# Side-chain changes in a minibinder against a bacterial NTPase

The target was a bacterial nucleoside-triphosphatase (NTPase).

Target sequence: MRKITYLTTNSDKVREAQRFFGEKLGIDIEMMNPNFDLIEIQAKTCAELVAFTVKYAANKIGKPVVKSDAGFYIDALGGLPGPYSAYFDKQIGVDKFLELFRNEKNRKAHIEHCWAYCEPGGEPQVFSGGCTGTIALKSSGKSSRWLDKFFIPDGETETISEIRDKNYEKSNVFWGDAKEQPAKWIAEN

Starting binder sequence: SYPLNKEAQAVVDFFENNERFMIFMAKYVKDEGFTKDEMREMLRDLIRAVIEENGFEDLISDELFDEIMRRLEGYFLRILREHVGVNFD

In silico complex, binder last:
């Protein structure tokens, strides 16, 4: 049975991954805390961050490694908060953020959900999903996730949170299929 | 000034290379009416977030953190003056 180390401290994510990888593909998922001594990282995107991290970790521990991350990229802020968005929300919050951002003419942004996989001595495989959109003037919807309340995907008129309130399945497509891609790739290789 | 290791230098460079973000944070400081101590604590929290997300906790001593903070406070005080008209000195 093929074993893969999932760099996370979230046991619910590990249980979901064990069910998905194990039950469908016969791959055993082992949790490991991602707290490694990383030496050369200046990542601005979640894809860059997870790619570097899985390569470094796989080589250090001698085992196959996966990692996931998500990011929120605001054009007017030079692509930040990027992979640091949870801390940004904790410090500022939705209402203050939108108040400070209300007069910004460039309201373009994008979301990204990414996964990376690396074998010891190999190169990382990176899988990304997401979409472009705009930052609304007001927050809307019932979601607890801060960016869902003000991010309007391109081609839509509502925030992700509003869409989720009306059609849960539709709200998930904007993050893409990054989670499904690595499991499929690993099973085939 | 105190010499930085590669990780501490990368943290300083990250913030200095993201000026539009730092200008946004300066607007936040101004709009909230932060004291100098509140501004300093916010900046420490941002630095810690970058250190933690990149896994640098064990590579950045208290002395290195203090030097990162000194350099970035100097940088951010300039951003506050030049972009939002806030002067803590």
């Amino acid at each position: 049975m093929r074993k893969i180390t999932y760099l996370t401290t979230n046991s619910d994510k590990v249980r979901e991954a064990q069910r998905f990888f194990g039950e469908k593909l016969g791959i055993d998922i082992e949790m490991m805390n991602p707290n490694f001594d990383l030496i050369e990282i200046q990542a601005k995107t979640c894809a860059e961050l997870v790619a570097f991290t899985v390569k470094y970790a796989a080589n250090k521990i001698g085992k196959p490694v996966v990692k996931s991350d998500a990011g929120f990229y605001i054009d007017a802020l030079g692509g930040l908060p990027g992979p640091y968005s949870a801390y940004f929300d904790k410090q500022i919050g939705v209402d203050k953020f939108l108040e400070l951002f209300r007069n910004e003419k460039n309201r373009k942004a994008h979301i990204e959900h990414c996964w990376a996989y690396c074998e010891p001595g190999g190169e990382p495989q990176v899988f990304s999903g997401g979409c472009t959109g705009t930052i609304a003037l007001k927050s809307s919807g019932k979601s607890s996730r801060w960016l869902d309340k003000f991010f309007i995907p391109d081609g839509e008129t509502e925030t992700i949170s509003e869409i989720r309130d009306k059609n849960y399945e539709k709200s998930n497509v904007f993050w893409g299929d990054a989670k499904e891609q690595p499991a499929k790739w690993i099973a085939e290789n | 000034s105190y010499p930085l290791n590669k990780e501490a230098q990368a943290v300083v460079d990250f913030f200095e290379n993201n000026e539009r973000f730092m200008i946004f944070m300066a607007k936040y400081v101004k709009d909230e009416g932060f004291t100098k101590d509140e501004m300093r604590e916010m900046l420490r929290d941002l630095i810690r977030a970058v250190i933690e997300e990149n896994g640098f906790e064990d590579l950045i001593s208290d002395e290195l953190f203090d030097e990162i903070m000194r350099r970035l406070e100097g940088y951010f005080l300039r951003i506050l003056r030049e972009h939002v008209g806030v002067n803590f000195d």

All structures and effects on binding described here were predicted by computation, not measured in a laboratory.

## Candidate 1: Y28M

The Y28M change seemed to hurt predicted binding and was dropped. In binder helix 2, Tyr28 had hydrogen-bonded to the backbone of target Gln91 and lain against Ile92, Lys96 and Leu100. Methionine kept only Ile92 and Leu100, and the salt bridge from binder Asp31 to target Lys96 also disappeared. A flexible chain probably covered this surface less well than an aromatic ring.

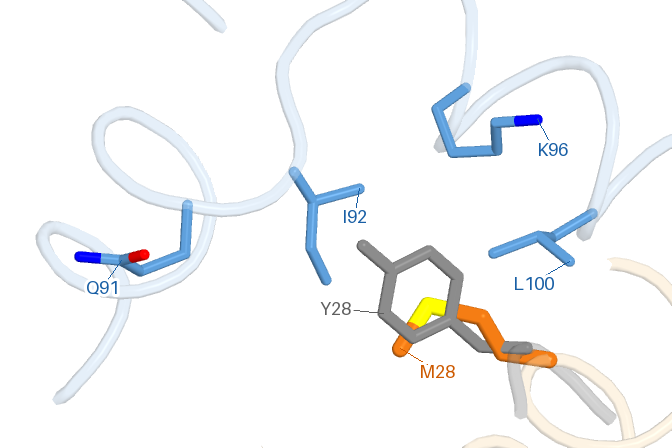
Y28M, with the old side chain in gray, the new one in orange and target Gln91, Ile92, Lys96 and Leu100 in blue. Here and below, any dashes link polar atoms that lie close in one sampled model; the description keeps to bonds found in a majority of the models.

## Candidate 2: F24N/A49S

Against the working design, the F24N/A49S variant lost heavily on predicted affinity and was discarded. Binder Phe24, in helix 2, had nestled among target Leu77, Phe88, Phe97 and Leu100, while binder Ala49, in helix 3, had touched target Tyr87. The variant could not be placed reliably, so its contacts were unknown. Putting a small polar amide in a hydrophobic cluster was the likelier cause, but neither change was tried alone.

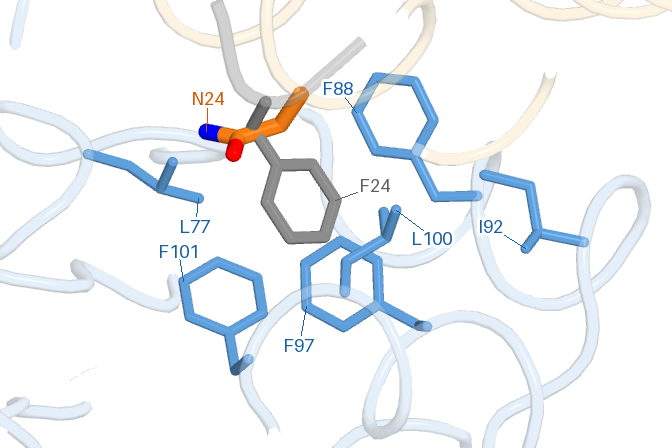
F24N with target Leu77, Phe88, Ile92, Phe97, Leu100 and Phe101.

## Candidate 3: N18M

With the binder carrying N18M, its modelled affinity for the target fell, so Asn18 stayed. This binder loop residue had rested on target Leu80. Methionine did the same and also reached target Lys44, so the contacts did not explain the loss.

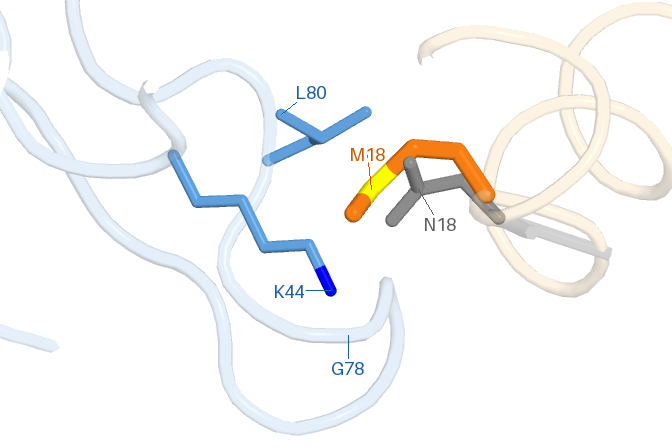
N18M with target Lys44, Gly78 and Leu80.

## Candidate 4: R20N

The R20N change seemed to do little to predicted binding and was not kept. At this position in binder helix 2, arginine and asparagine both leaned on target Leu77, suggesting that the positive charge was dispensable.

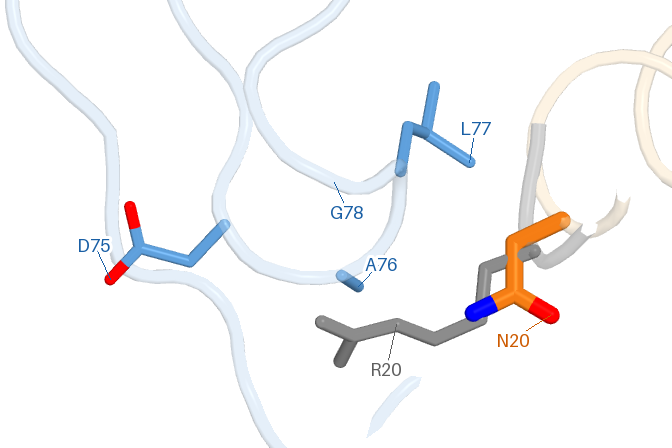
R20N with target Asp75, Ala76, Leu77 and Gly78.

## Candidate 5: E32A

The E32A variant roughly tied with the working design on computed affinity and was set aside. Alanine removed the salt bridge from Glu32, in binder helix 2, to target Lys96, while binder Asn18 gained a hydrogen bond to target Lys44. The bridge may have been worth little, perhaps because binder Asp31 also paired with that lysine.

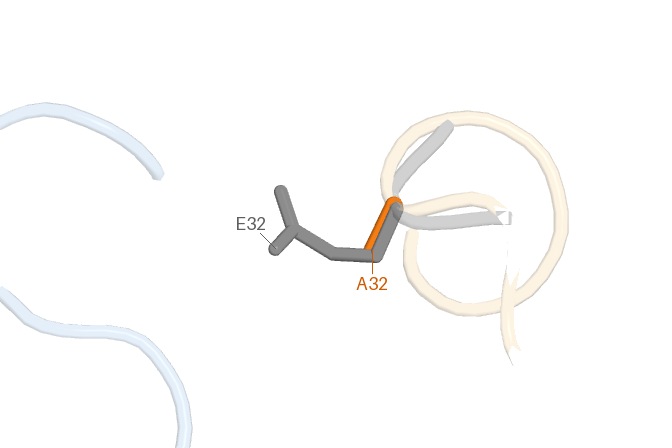
E32A, with the old binder laid onto the new pose and no target residue near enough to draw.

## Candidate 6: F56L/L59E

With F56L/L59E in the binder, affinity was expected to hold about steady, and neither change was adopted. In the loop after binder helix 3, Leu56 preserved the phenylalanine's contact with target Ile41, whereas Glu59 gave up the leucine's contact with target Asp37. The loop appeared tolerant, although opposing effects could have cancelled.

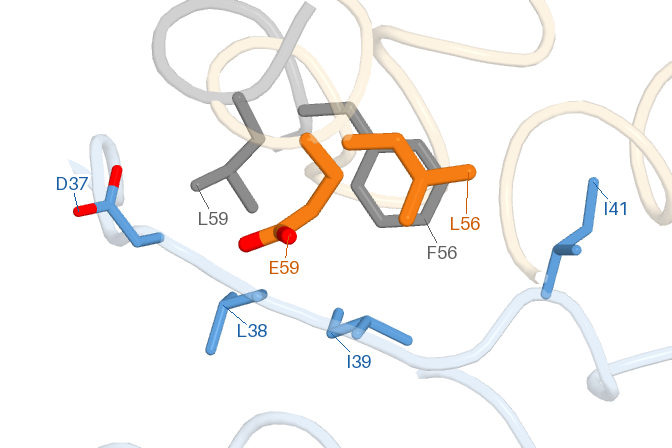
F56L/L59E with target Asp37, Leu38, Ile39 and Ile41.

## Candidate 7: E53K

The E53K change seemed to help predicted binding and entered the working design. Glu53, in binder helix 3, had lain against target Leu49 and Tyr84 with its negative charge close to that of target Asp69. Lysine kept the packing, formed a salt bridge with Asp69, and both touched target Pro83 and hydrogen-bonded to its backbone. Turning repulsion into attraction most likely accounted for the gain.

Nearby, binder Asn54 and Gly55 gained hydrogen bonds to the backbones of target Ala43 and Leu38, respectively.

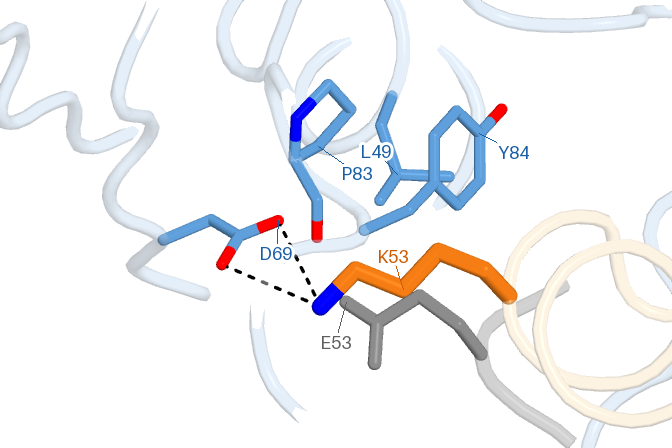
E53K with target Leu49, Asp69, Pro83 and Tyr84.

## Candidate 8: N87D

Against the working design, now carrying Lys53, the N87D variant came out about even on predicted affinity and was not retained. Neither residue at this binder loop position made steady contact with the target. Shifts elsewhere, including a salt bridge gained between binder Lys6 and target Glu40, had no clear net effect.

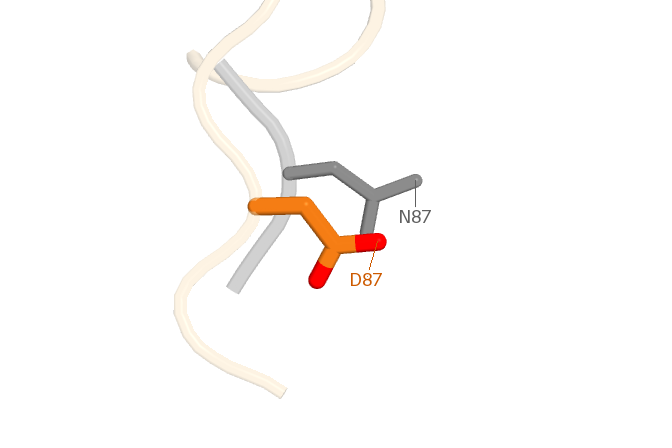
N87D, with no target residue near enough to draw.

## Candidate 9: D31E

When the binder carried D31E, its computed affinity barely moved, so Asp31 remained in helix 2. The longer glutamate formed a salt bridge with target Arg102 instead of Lys96, while still touching Leu100 and sitting near the like charge of Glu99. The exchange of partners was apparently an even trade.

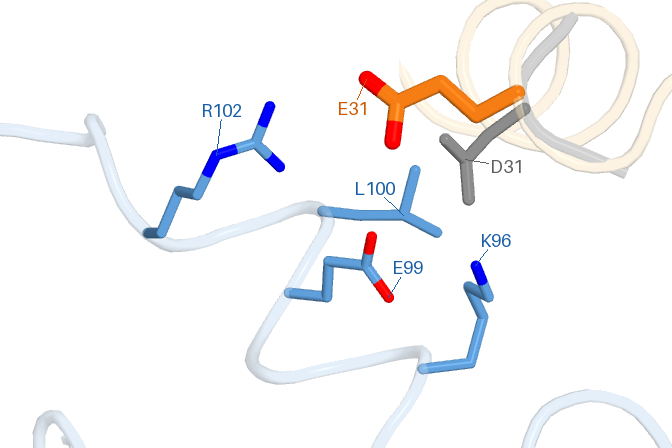
D31E with target Lys96, Glu99, Leu100 and Arg102.

## Candidate 10: R20Y

The R20Y change appeared to weaken modelled binding and was rejected. In the working design, binder Arg20 touched target Ala76 and Leu77, but tyrosine reached only Leu77. The hydrogen bonds from binder Asn54 and Gly55 to the target backbone vanished, although others formed to target Gln91 and Tyr87. Since asparagine had been tolerated earlier, the bulky ring was a more plausible cause than the missing charge.

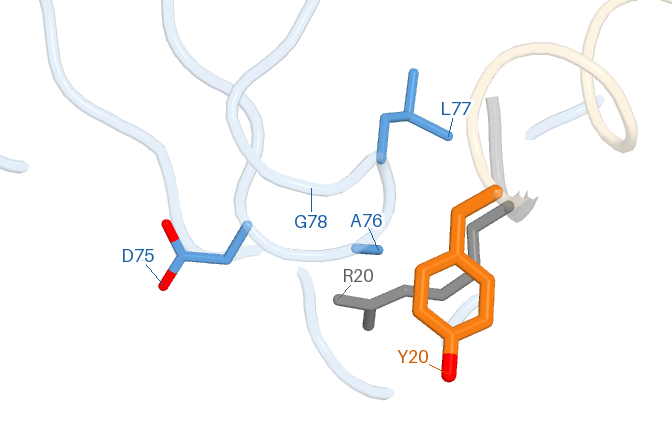
R20Y with target Asp75, Ala76, Leu77 and Gly78.

## Candidate 11: F14Y/F56Y

The F14Y/F56Y variant lost to the working design on predicted affinity and went no further. In binder helix 1, Tyr14 retained the phenylalanine's contacts with target Gln42, Leu80 and Tyr84. Binder residue 56 left target Leu38 and Ile39 to lie against Glu40 and hydrogen-bond to the backbone of Ile41. Binder Asn54 and Gly55 again lost their bonds to the target backbone. Either added hydroxyl could have disturbed the fit.

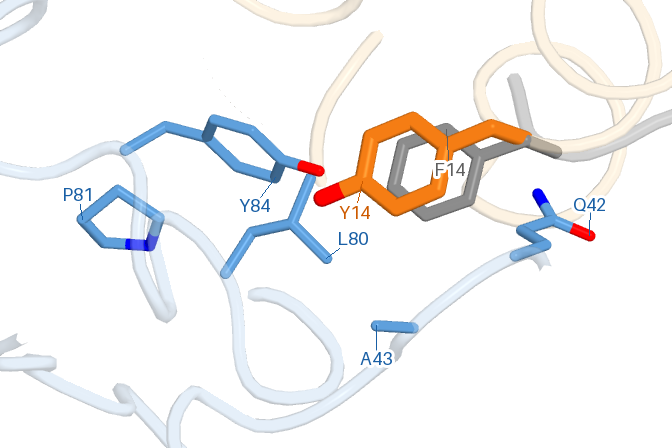
F14Y with target Gln42, Ala43, Leu80, Pro81 and Tyr84.

## Candidate 12: F14W

With F14W in the binder, predicted affinity fell sharply, and Phe14 was retained. Tryptophan still met target Leu80 and Tyr84 but no longer Gln42, and the bonds from binder Asn54 and Gly55 to the target backbone were lost. The larger ring may have been too big for the site, though milder setbacks had shown similar contact losses.

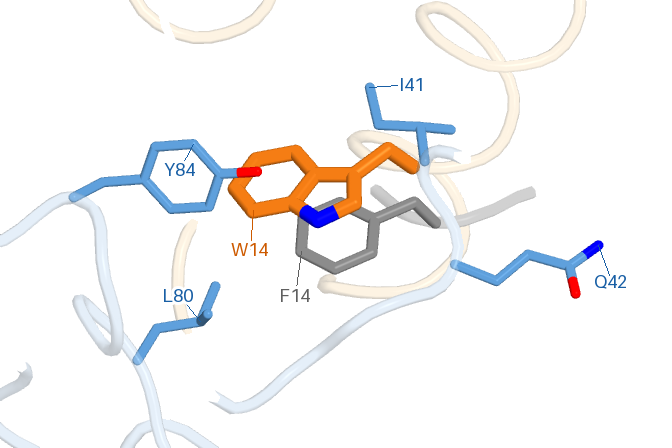
F14W with target Ile41, Gln42, Leu80 and Tyr84.

## Candidate 13: E7Q/G74P

The E7Q/G74P pair seemed to improve predicted binding, and both changes joined the working design. Glu7, in binder helix 1, had only grazed target Ile39, and Gln7 made no steady contact. Position 74, in binder helix 4, had no lasting target partner before or after. Elsewhere, binder Tyr2 gained contact with target Glu40 and binder Tyr28 with target Tyr87, while hydrogen bonds to target Pro83 and Leu38 disappeared. These shifts did not clearly explain the gain, and neither change could be credited alone.

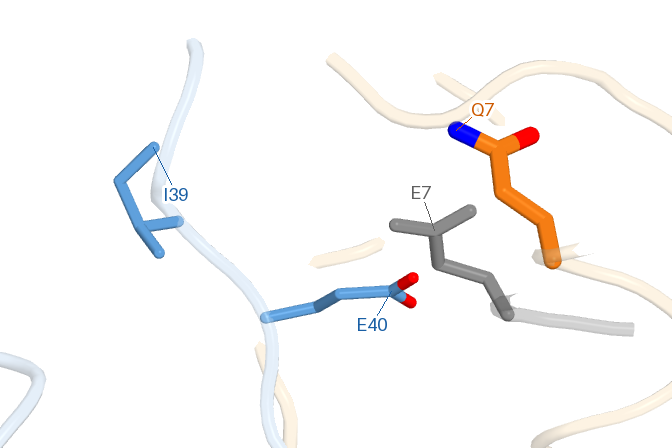
E7Q with target Ile39 and Glu40.

## Candidate 14: Y28L

Against the updated working design, the Y28L variant lost on computed affinity and was dropped. Leucine kept contact with target Ile92, Lys96 and Leu100 but did not reach Tyr87. As with methionine, binder Asp31 lost its salt bridge to target Lys96. Hydrophobicity alone seemed insufficient, and the tyrosine ring may also have helped to position that lysine.

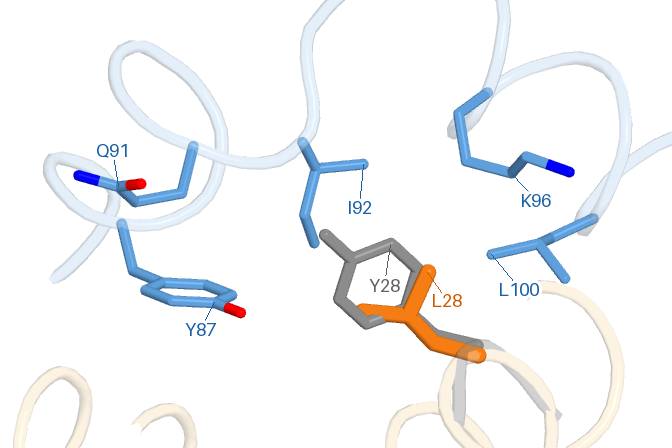
Y28L with target Tyr87, Gln91, Ile92, Lys96 and Leu100.

## Candidate 15: A49E

Once the binder carried A49E, its predicted affinity rose, and the change was kept. Binder Ala49 had only brushed target Tyr84 in the working design. Glutamate lay against target Tyr84 and Ala86 and hydrogen-bonded to the backbones of Ser85 and Ala86. Backbone NH groups are good partners for a carboxylate, which probably explained the benefit. Binder Lys53 also regained its hydrogen bond to target Pro83, and binder Gly55 formed a backbone hydrogen bond with target Phe36.

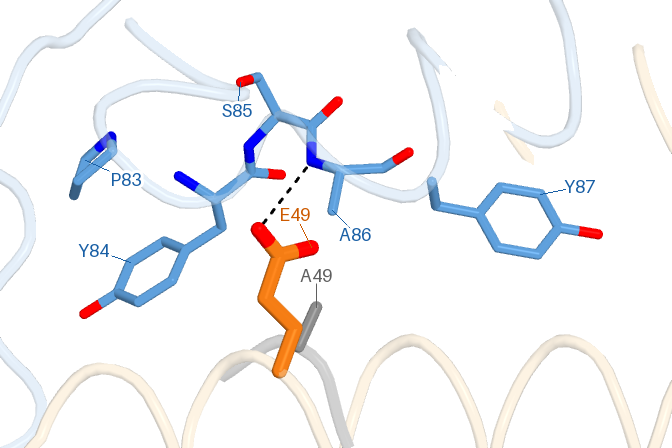
A49E with target Pro83, Tyr84, Ser85, Ala86 and Tyr87.

## The final design and what the target favored

The best design combined E7Q/A49E/E53K/G74P. It was predicted to bind far better than the starting design, with a confidently modelled interface.

Final binder sequence: SYPLNKQAQAVVDFFENNERFMIFMAKYVKDEGFTKDEMREMLRDLIREVIEKNGFEDLISDELFDEIMRRLEPYFLRILREHVGVNFD

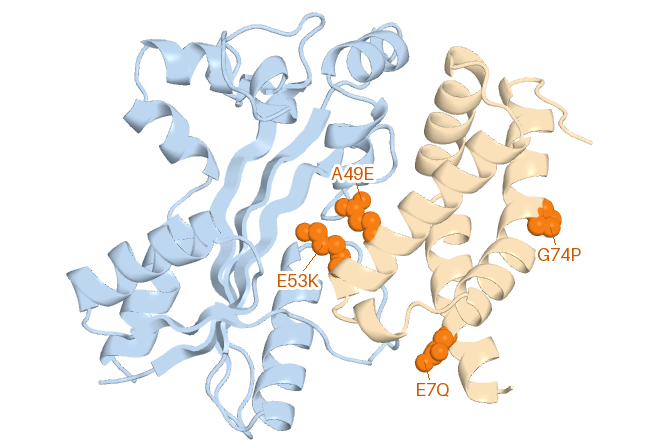
The whole final complex, with the target in pale blue, the binder in pale orange and side chains that differ from the start as orange spheres.

The predictions favored a largely aromatic binder face, with Phe14, Phe21, Phe24, Met25 and Tyr28 covering the target surface around Leu77, Leu80, Tyr84, Phe88, Ile92 and Leu100. Binder positions 21 and 25 were never varied, so their roles rested on contacts alone. In binder helix 3, the preference was for long charged side chains with specific partners: lysine at 53 facing target Asp69, and glutamate at 49 reaching the backbone of target Ser85 and Ala86. Binder Gln7 and Pro74 were favored as a pair, for unclear reasons, while removing the salt bridge at 32 or redirecting the one at 31 mattered little.

On the binder, the predictions argued against a negative charge at 53, tryptophan at 14, methionine at 18, tyrosine at 20, and methionine or leucine at 28. They also disfavored F14Y/F56Y and, much more strongly, F24N/A49S.